Designing a minibinder against Immunity protein 50

Target, Immunity protein 50: MNVKVADILDENRVVVQVERNEFIAEWDGDKPERNESYAVEMDIDDELIWKTNICFSSENDNVIIQKDKGIKIVAKLDYNSEDNLATLKVYDSIVLIDIEGIKQDISNEWVEINCDSIRVSNINL

Starting binder: MLTFYSLYIKTPDGDVVVILILDDNKEWYIIDDDGEVEPLDLREIKELKKERSDVKIKIELIEEV

Folding the sequences together gives this model.
Amino acid sequence: MNVKVADILDENRVVVQVERNEFIAEWDGDKPERNESYAVEMDIDDELIWKTNICFSSENDNVIIQKDKGIKIVAKLDYNSEDNLATLKVYDSIVLIDIEGIKQDISNEWVEINCDSIRVSNINL
Amino acid sequence: MLTFYSLYIKTPDGDVVVILILDDNKEWYIIDDDGEVEPLDLREIKELKKERSDVKIKIELIEEV
Repeated sequence: MNVKVADILDENRVVVQVERNEFIAEWDGDKPERNESYAVEMDIDDELIWKTNICFSSENDNVIIQKDKGIKIVAKLDYNSEDNLATLKVYDSIVLIDIEGIKQDISNEWVEINCDSIRVSNINL
Repeated sequence: MLTFYSLYIKTPDGDVVVILILDDNKEWYIIDDDGEVEPLDLREIKELKKERSDVKIKIELIEEV
């Protein structure tokens, strides 16, 4: 995923821009420069619990948006109960996640995640 | 429909870029250095990330066919 670092808040936190939205992320890696773009790995640090902080969404477009408390993510989910593998398609990126309490197969359905922390790791070569 | 992704793995020893394929049955495949298509279990990639904190992984869409 490519992000723009719109601002640097402190040693560990940045404001990143993805598409039209900004959100505060934990930055992992070498210190970024303001207004520079980076290829990043994105991780959701929260424990995801089905129907608690991850549920079906009626929205059908990717969004990552800063809220007063936490971050809202809307993305497509694929979950296979046979192998217990959950994948999020966030824009053009696949994010591997663990979901607790999910009991059904999900095929390419929109979900909403409300989390406290997103970590972005700089992987520019 | 087949969907092609790049799997990028960054390690201290070097970087690996390979192509992943997702088919209509939600099955994942990897194309190795010889061009052979093999089944891939994405849990292996997830476990690699958990086992090595010095590894960064990016999976990005290339093309849908």

All structures and binding outcomes here are computed predictions, not experimental measurements.

1. The first mutant makes the swaps I59V and L61I in the binder's last strand, where I59 and L61 pair backbone to backbone with target I94 and D92, respectively. Predicted affinity decreases sharply, and the binder cannot be placed reliably. Together these conservative swaps may disturb the strand pairing. The starting design remains the running best.

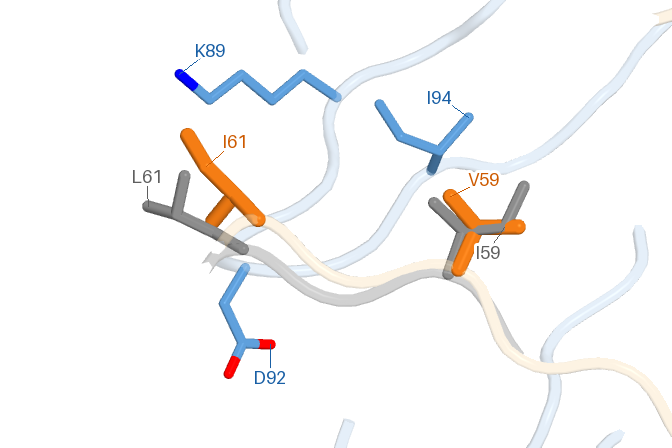
I59V and L61I near target D92 and I94, with old side chains gray, new ones orange and target residues blue. Each close-up shows one of several predicted models, with close polar atoms joined by dashes; the text follows the consensus of the predictions, so the two can differ.

2. I57Q changes a residue that grazes target E41, and E60R one that hydrogen-bonds to target M1 and S93. This mutant is predicted to bind far worse. No dependable complex emerges, so contacts cannot explain the loss.

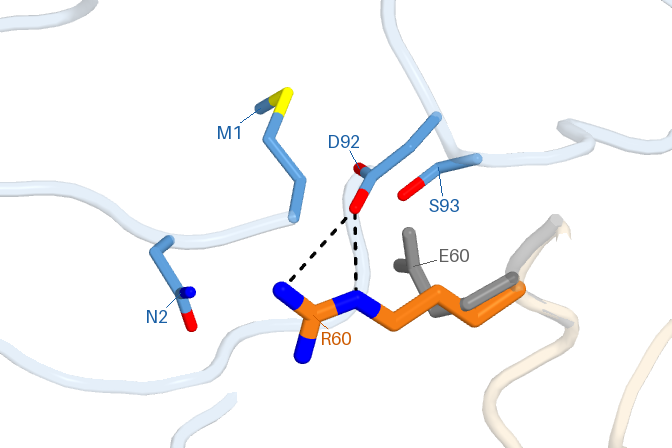
E60R beside target M1, N2, D92 and S93.

3. K26I replaces a loop lysine that salt-bridges target D78 and hydrogen-bonds to S107, while I45M alters a helix residue resting on target L96. The predicted effect is strongly negative. I26 merely leans on S107, and M45 hardly reaches L96. Lost charge pairing and looser packing may both contribute.

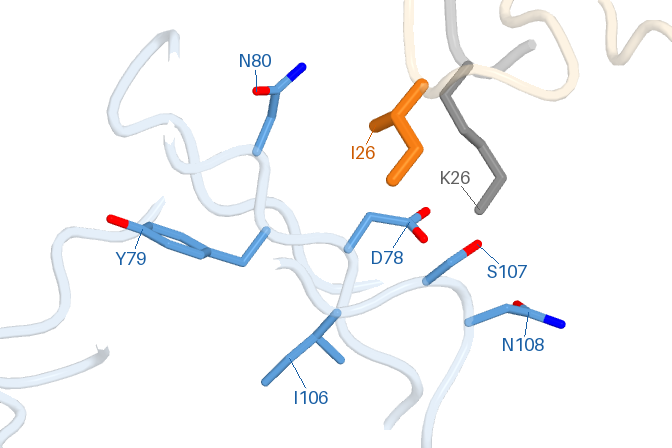
K26I with target D78 and S107.

4. K10W replaces a first-strand lysine lying against target I123 and L125 and bonding to the N124 backbone; I57K changes the residue near target E41. The pair is computed to be highly unfavorable, with no trustworthy binding geometry. Added bulk or misplaced charge could be responsible.

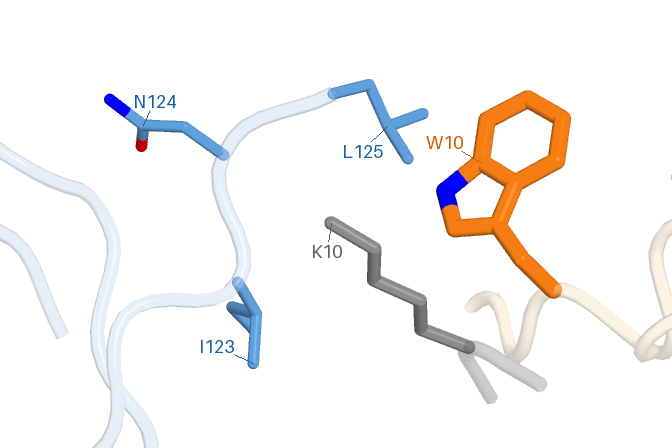
K10W laid onto the earlier design's pose, near target I123, N124 and L125.

5. Y8V shrinks a first-strand residue touching target L125, and K26R changes the partner of target D78 and S107. Predicted affinity increases greatly, making this the running best. V8 contacts target I123 and L125. R26 salt-bridges target D78 and D105, bonds to the Y79 and I106 backbones, and touches N80. Arginine's broad guanidinium group probably suits this cluster of acceptors, though Y8V may share the credit.

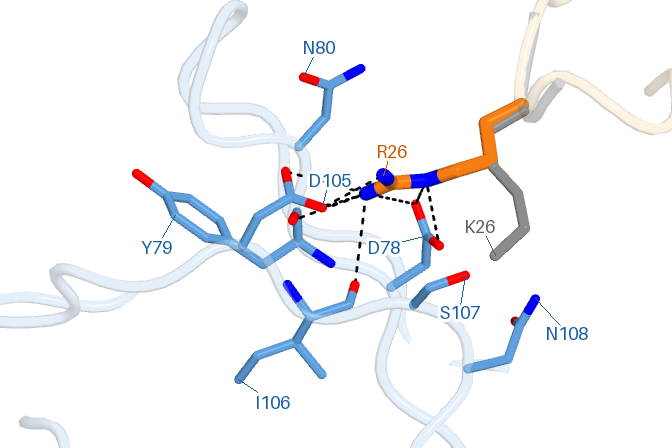
K26R among target D78, Y79, N80, D105 and I106.

6. I45Q and K46N alter helix residues on target L96, with K46 also engaging the I97 backbone and D98; E60M replaces the partner of target M1 and S93. The mutant is expected to be a much weaker binder. Q45 only grazes L96, N46 trades the D98 salt bridge for a hydrogen bond, and M60 keeps contact without hydrogen bonds. Several losses plausibly add up.

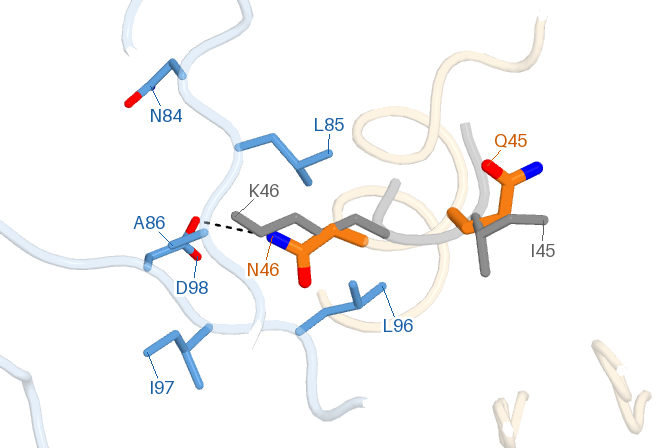
K46N and I45Q near target L96, I97 and D98.

7. Next come K10L, D15G and E60R. Binder K10 engages target I123 and N124, second-strand D15 touches target L125, and E60 bonds to target M1 and S93. Predicted affinity drops steeply. L10 and G15 make only glancing contact, while R60 bonds to target N2 and salt-bridges D92. The new bridge apparently cannot offset what is lost.

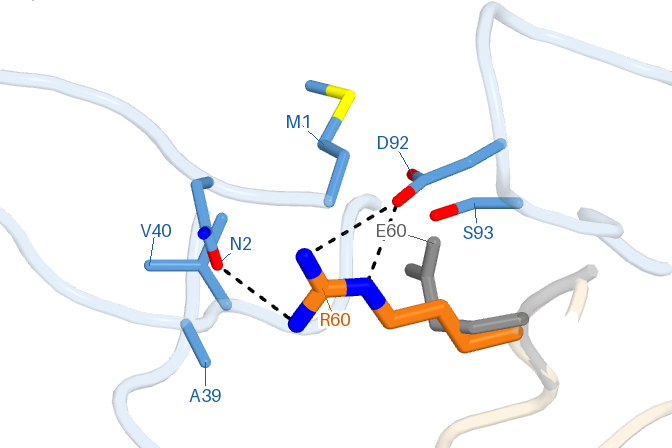
E60R with target M1, N2, D92 and S93.

8. K10Q and K58V change residues that meet target I123, and E60H changes the one bonded to target M1 and S93. Predicted affinity is essentially unchanged, and the running best stays. Q10 preserves lysine's bond to the target N124 backbone, V58 touches target E41 and I123, and H60 bonds to the target D92 backbone. Retaining hydrogen bonds may explain the tolerance.

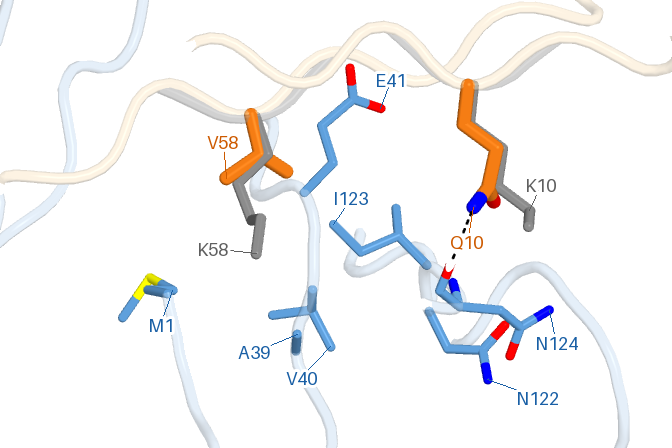
K58V and K10Q near target E41, I123 and N124.

9. This mutant combines K49R, K56I and I59T. Helix residue K49 salt-bridges target E41 and D43, last-strand K56 salt-bridges target D28, and I59 pairs with target I94. It is predicted to bind much worse, and its placement becomes uncertain. Removing a charge pair or putting a polar group beside I94 are possible causes.

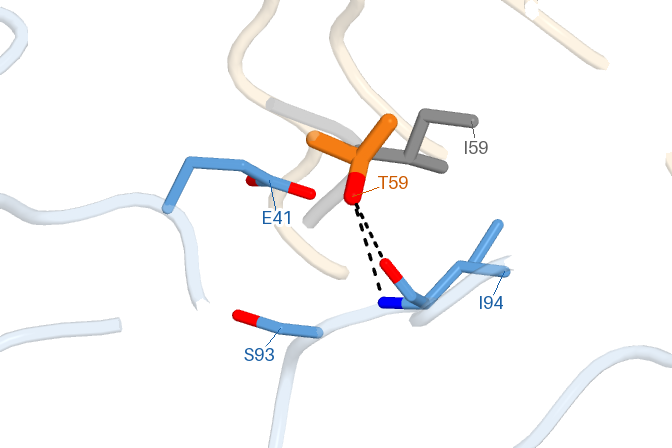
I59T near target E41, S93 and I94.

10. K56Q replaces the lysine contacting target D28, S121 and I123, and I57W enlarges a residue whose backbone bonds to target E41. The predicted effect is negative. Q56 bonds to the target N122 backbone and W57 reaches target L96, but the D28 bridge and E41 bond disappear. The added packing seems insufficient to replace them.

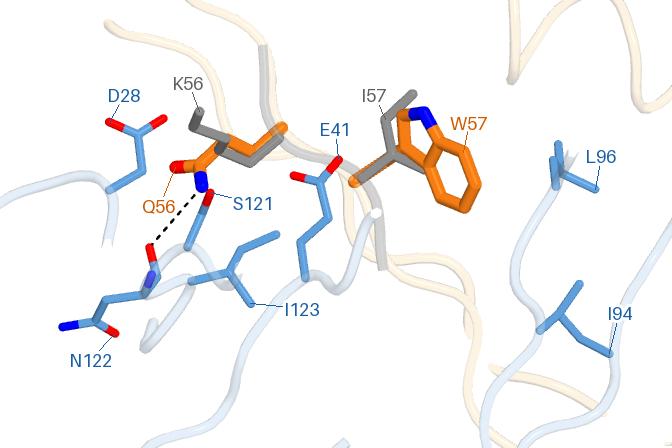
K56Q and I57W with target D28, E41, L96 and N122.

11. K46W replaces the helix lysine at target L96, I97 and D98, and I57V trims the residue bonded to target E41. The mutant is expected to be a stronger binder and becomes the running best. W46 lies across L96, I97 and D98 and hydrogen-bonds to D98, V57 keeps its backbone bond, and binder R43 gains target N84. An indole offers both a broad surface and a donor, which may suit this mixed patch, although neither swap is tested alone.

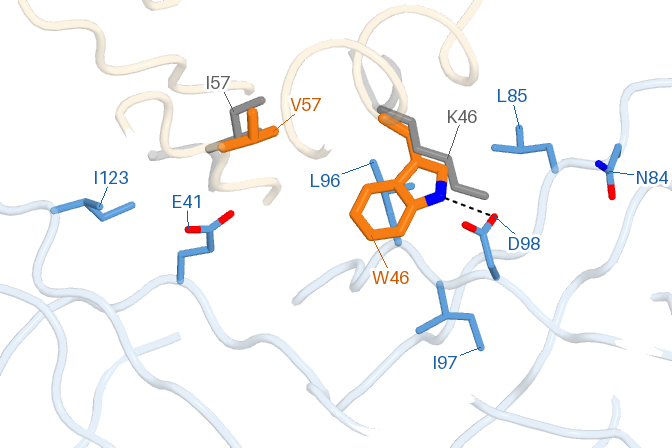
K46W and I57V with target E41, L96, I97 and D98.

12. Y5F removes a hydroxyl from a first-strand ring on target I94, and D15L changes a neighbor of target L125. The pair is computed to be about neutral and is not kept. F5 still meets I94, suggesting that the hydroxyl is dispensable, while L15 only brushes target I123 and L125.

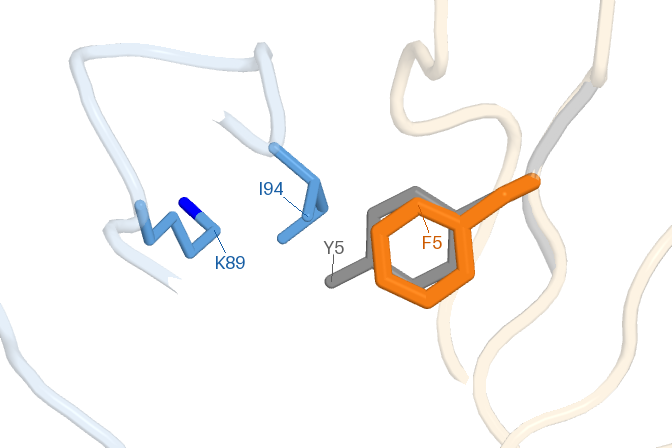
Y5F beside target K89 and I94.

13. V8A and D15S shorten residues touching target L125, while I59K changes the strand partner of target I94. The predicted effect is severely negative, and no reliable arrangement is found. A charge beside hydrophobic I94 may be costly, as may thinner packing at L125.

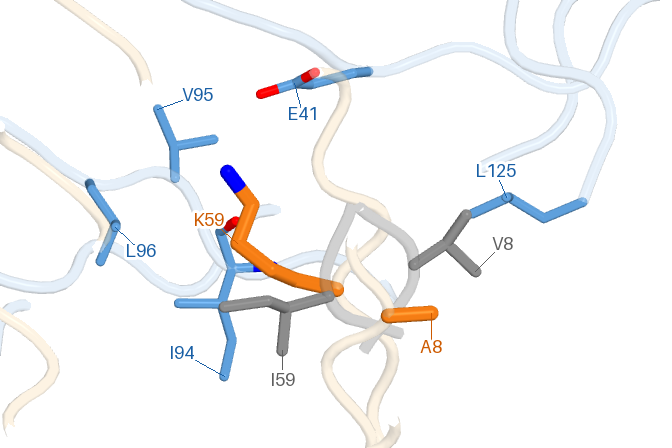
I59K and V8A near target I94 and L125.

14. R26H replaces the arginine bridging target D78 and D105, and E60R again replaces the partner of target M1 and S93. Predicted affinity decreases greatly. H26 hydrogen-bonds to target D78 and S107 but lacks arginine's salt bridges and backbone partners, while R60 turns to target N2 and D92. Histidine is probably too short and too weakly charged, though E60R also accompanies large losses in mutants 2 and 7.

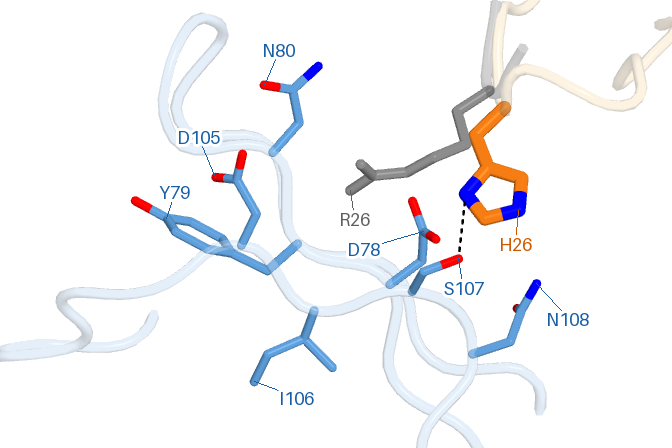
R26H among target D78, D105 and S107.

15. D23F and D24H change second-strand residues with no lasting target contact, and K58M replaces a lysine on target I123. This mutant is predicted to bind better and becomes the running best. M58 settles against target A39, F23 brushes target D78, H24 stays clear, and binder V16 gains target L125. Nonpolar packing may help, as may shedding negative charge near an acidic target surface; the contributions cannot be separated.

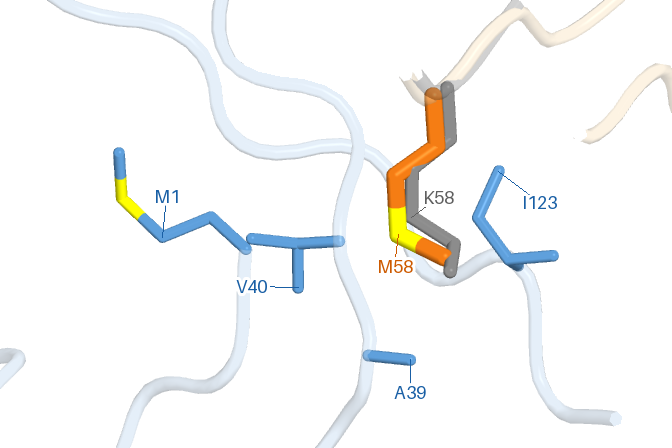
K58M with target A39 and I123.

16. M1S changes the binder's first residue, which has no steady contact; R43A removes a helix arginine engaging target N84 and D98; and W46K restores lysine at target L96 to D98. Predicted affinity stays about level, and the swaps are not kept. A43 touches target L85, while K46 salt-bridges D98 and bonds to the N84 and I97 backbones. Lysine may be taking over the arginine's role.

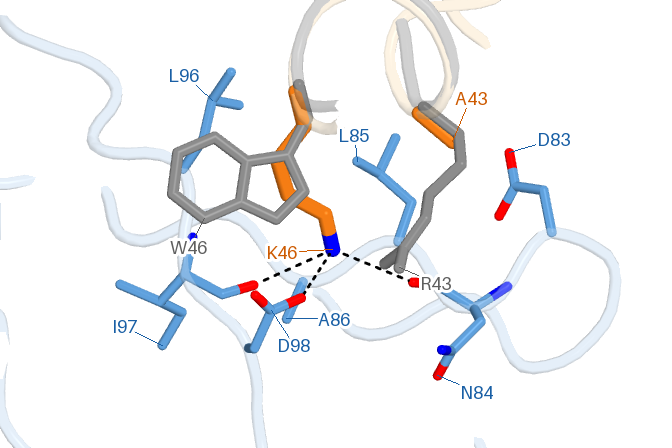
W46K and R43A near target N84, L85, L96 and D98.

17. F23I changes a residue grazing target D78, R26V replaces the arginine bonded to target D78, Y79, N80 and I106, and I59V shortens the partner of target I94. The combination is computed to be very unfavorable. V59 keeps its pairing and packing, whereas I23 and V26 lose touch with the target. Loss of the arginine network is the likeliest cause.

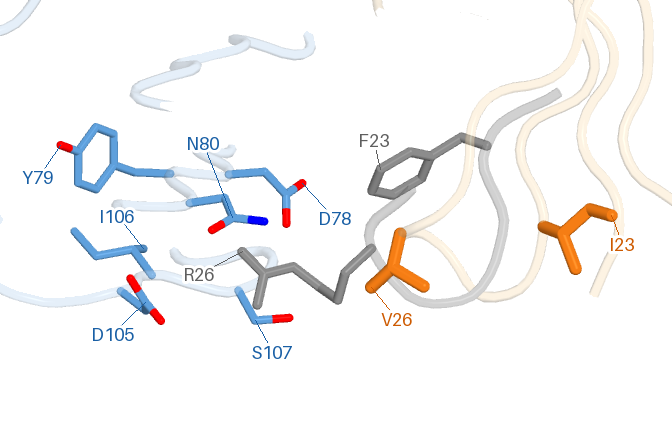
R26V and F23I near target D78, Y79, N80 and I106.

The overall best is mutant 15, which carries Y8V, D23F, D24H, K26R, K46W, I57V and K58M. It is expected to be a much stronger binder than the starting design, and its interface is modelled with confidence.

Final binder: MLTFYSLVIKTPDGDVVVILILFHNREWYIIDDDGEVEPLDLREIWELKKERSDVKVMIELIEEV

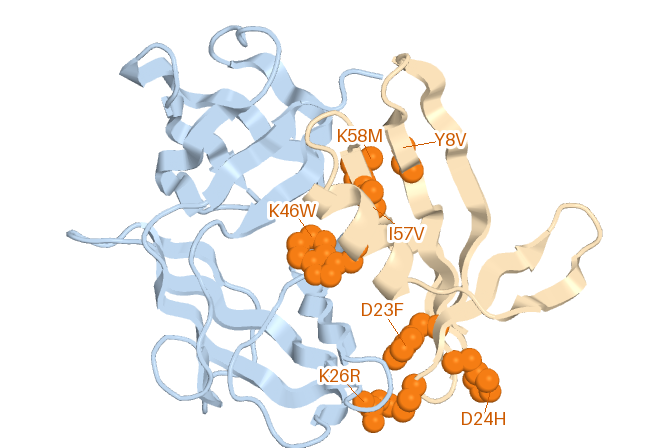
The final complex, with the target pale blue, the binder pale orange and side chains that differ from the start as orange spheres.

The predictions favor a binder strand that pairs with target I94 and D92 through I59 and L61, with an aromatic ring at position 5 also covering I94. They favor arginine at binder position 26, reaching target D78 and nearby backbone groups, and lysines at 49, 50 and 56 facing target E41, D43, D98 and D28. Binder position 46 suits tryptophan or lysine, which can both cover target L96 and engage D98. Position 10 suits a long hydrogen-bond donor, position 58 accepts a nonpolar side chain, and glutamate at 60 supplies bonds to target M1 and S93.

Since the swaps come in groups, the warnings are tentative. The predictions disfavor mutants with isoleucine, valine or histidine at binder position 26, polar or charged residues at 59, arginine at 60, hydrophobic residues at 10, or a replacement for I45 or K56.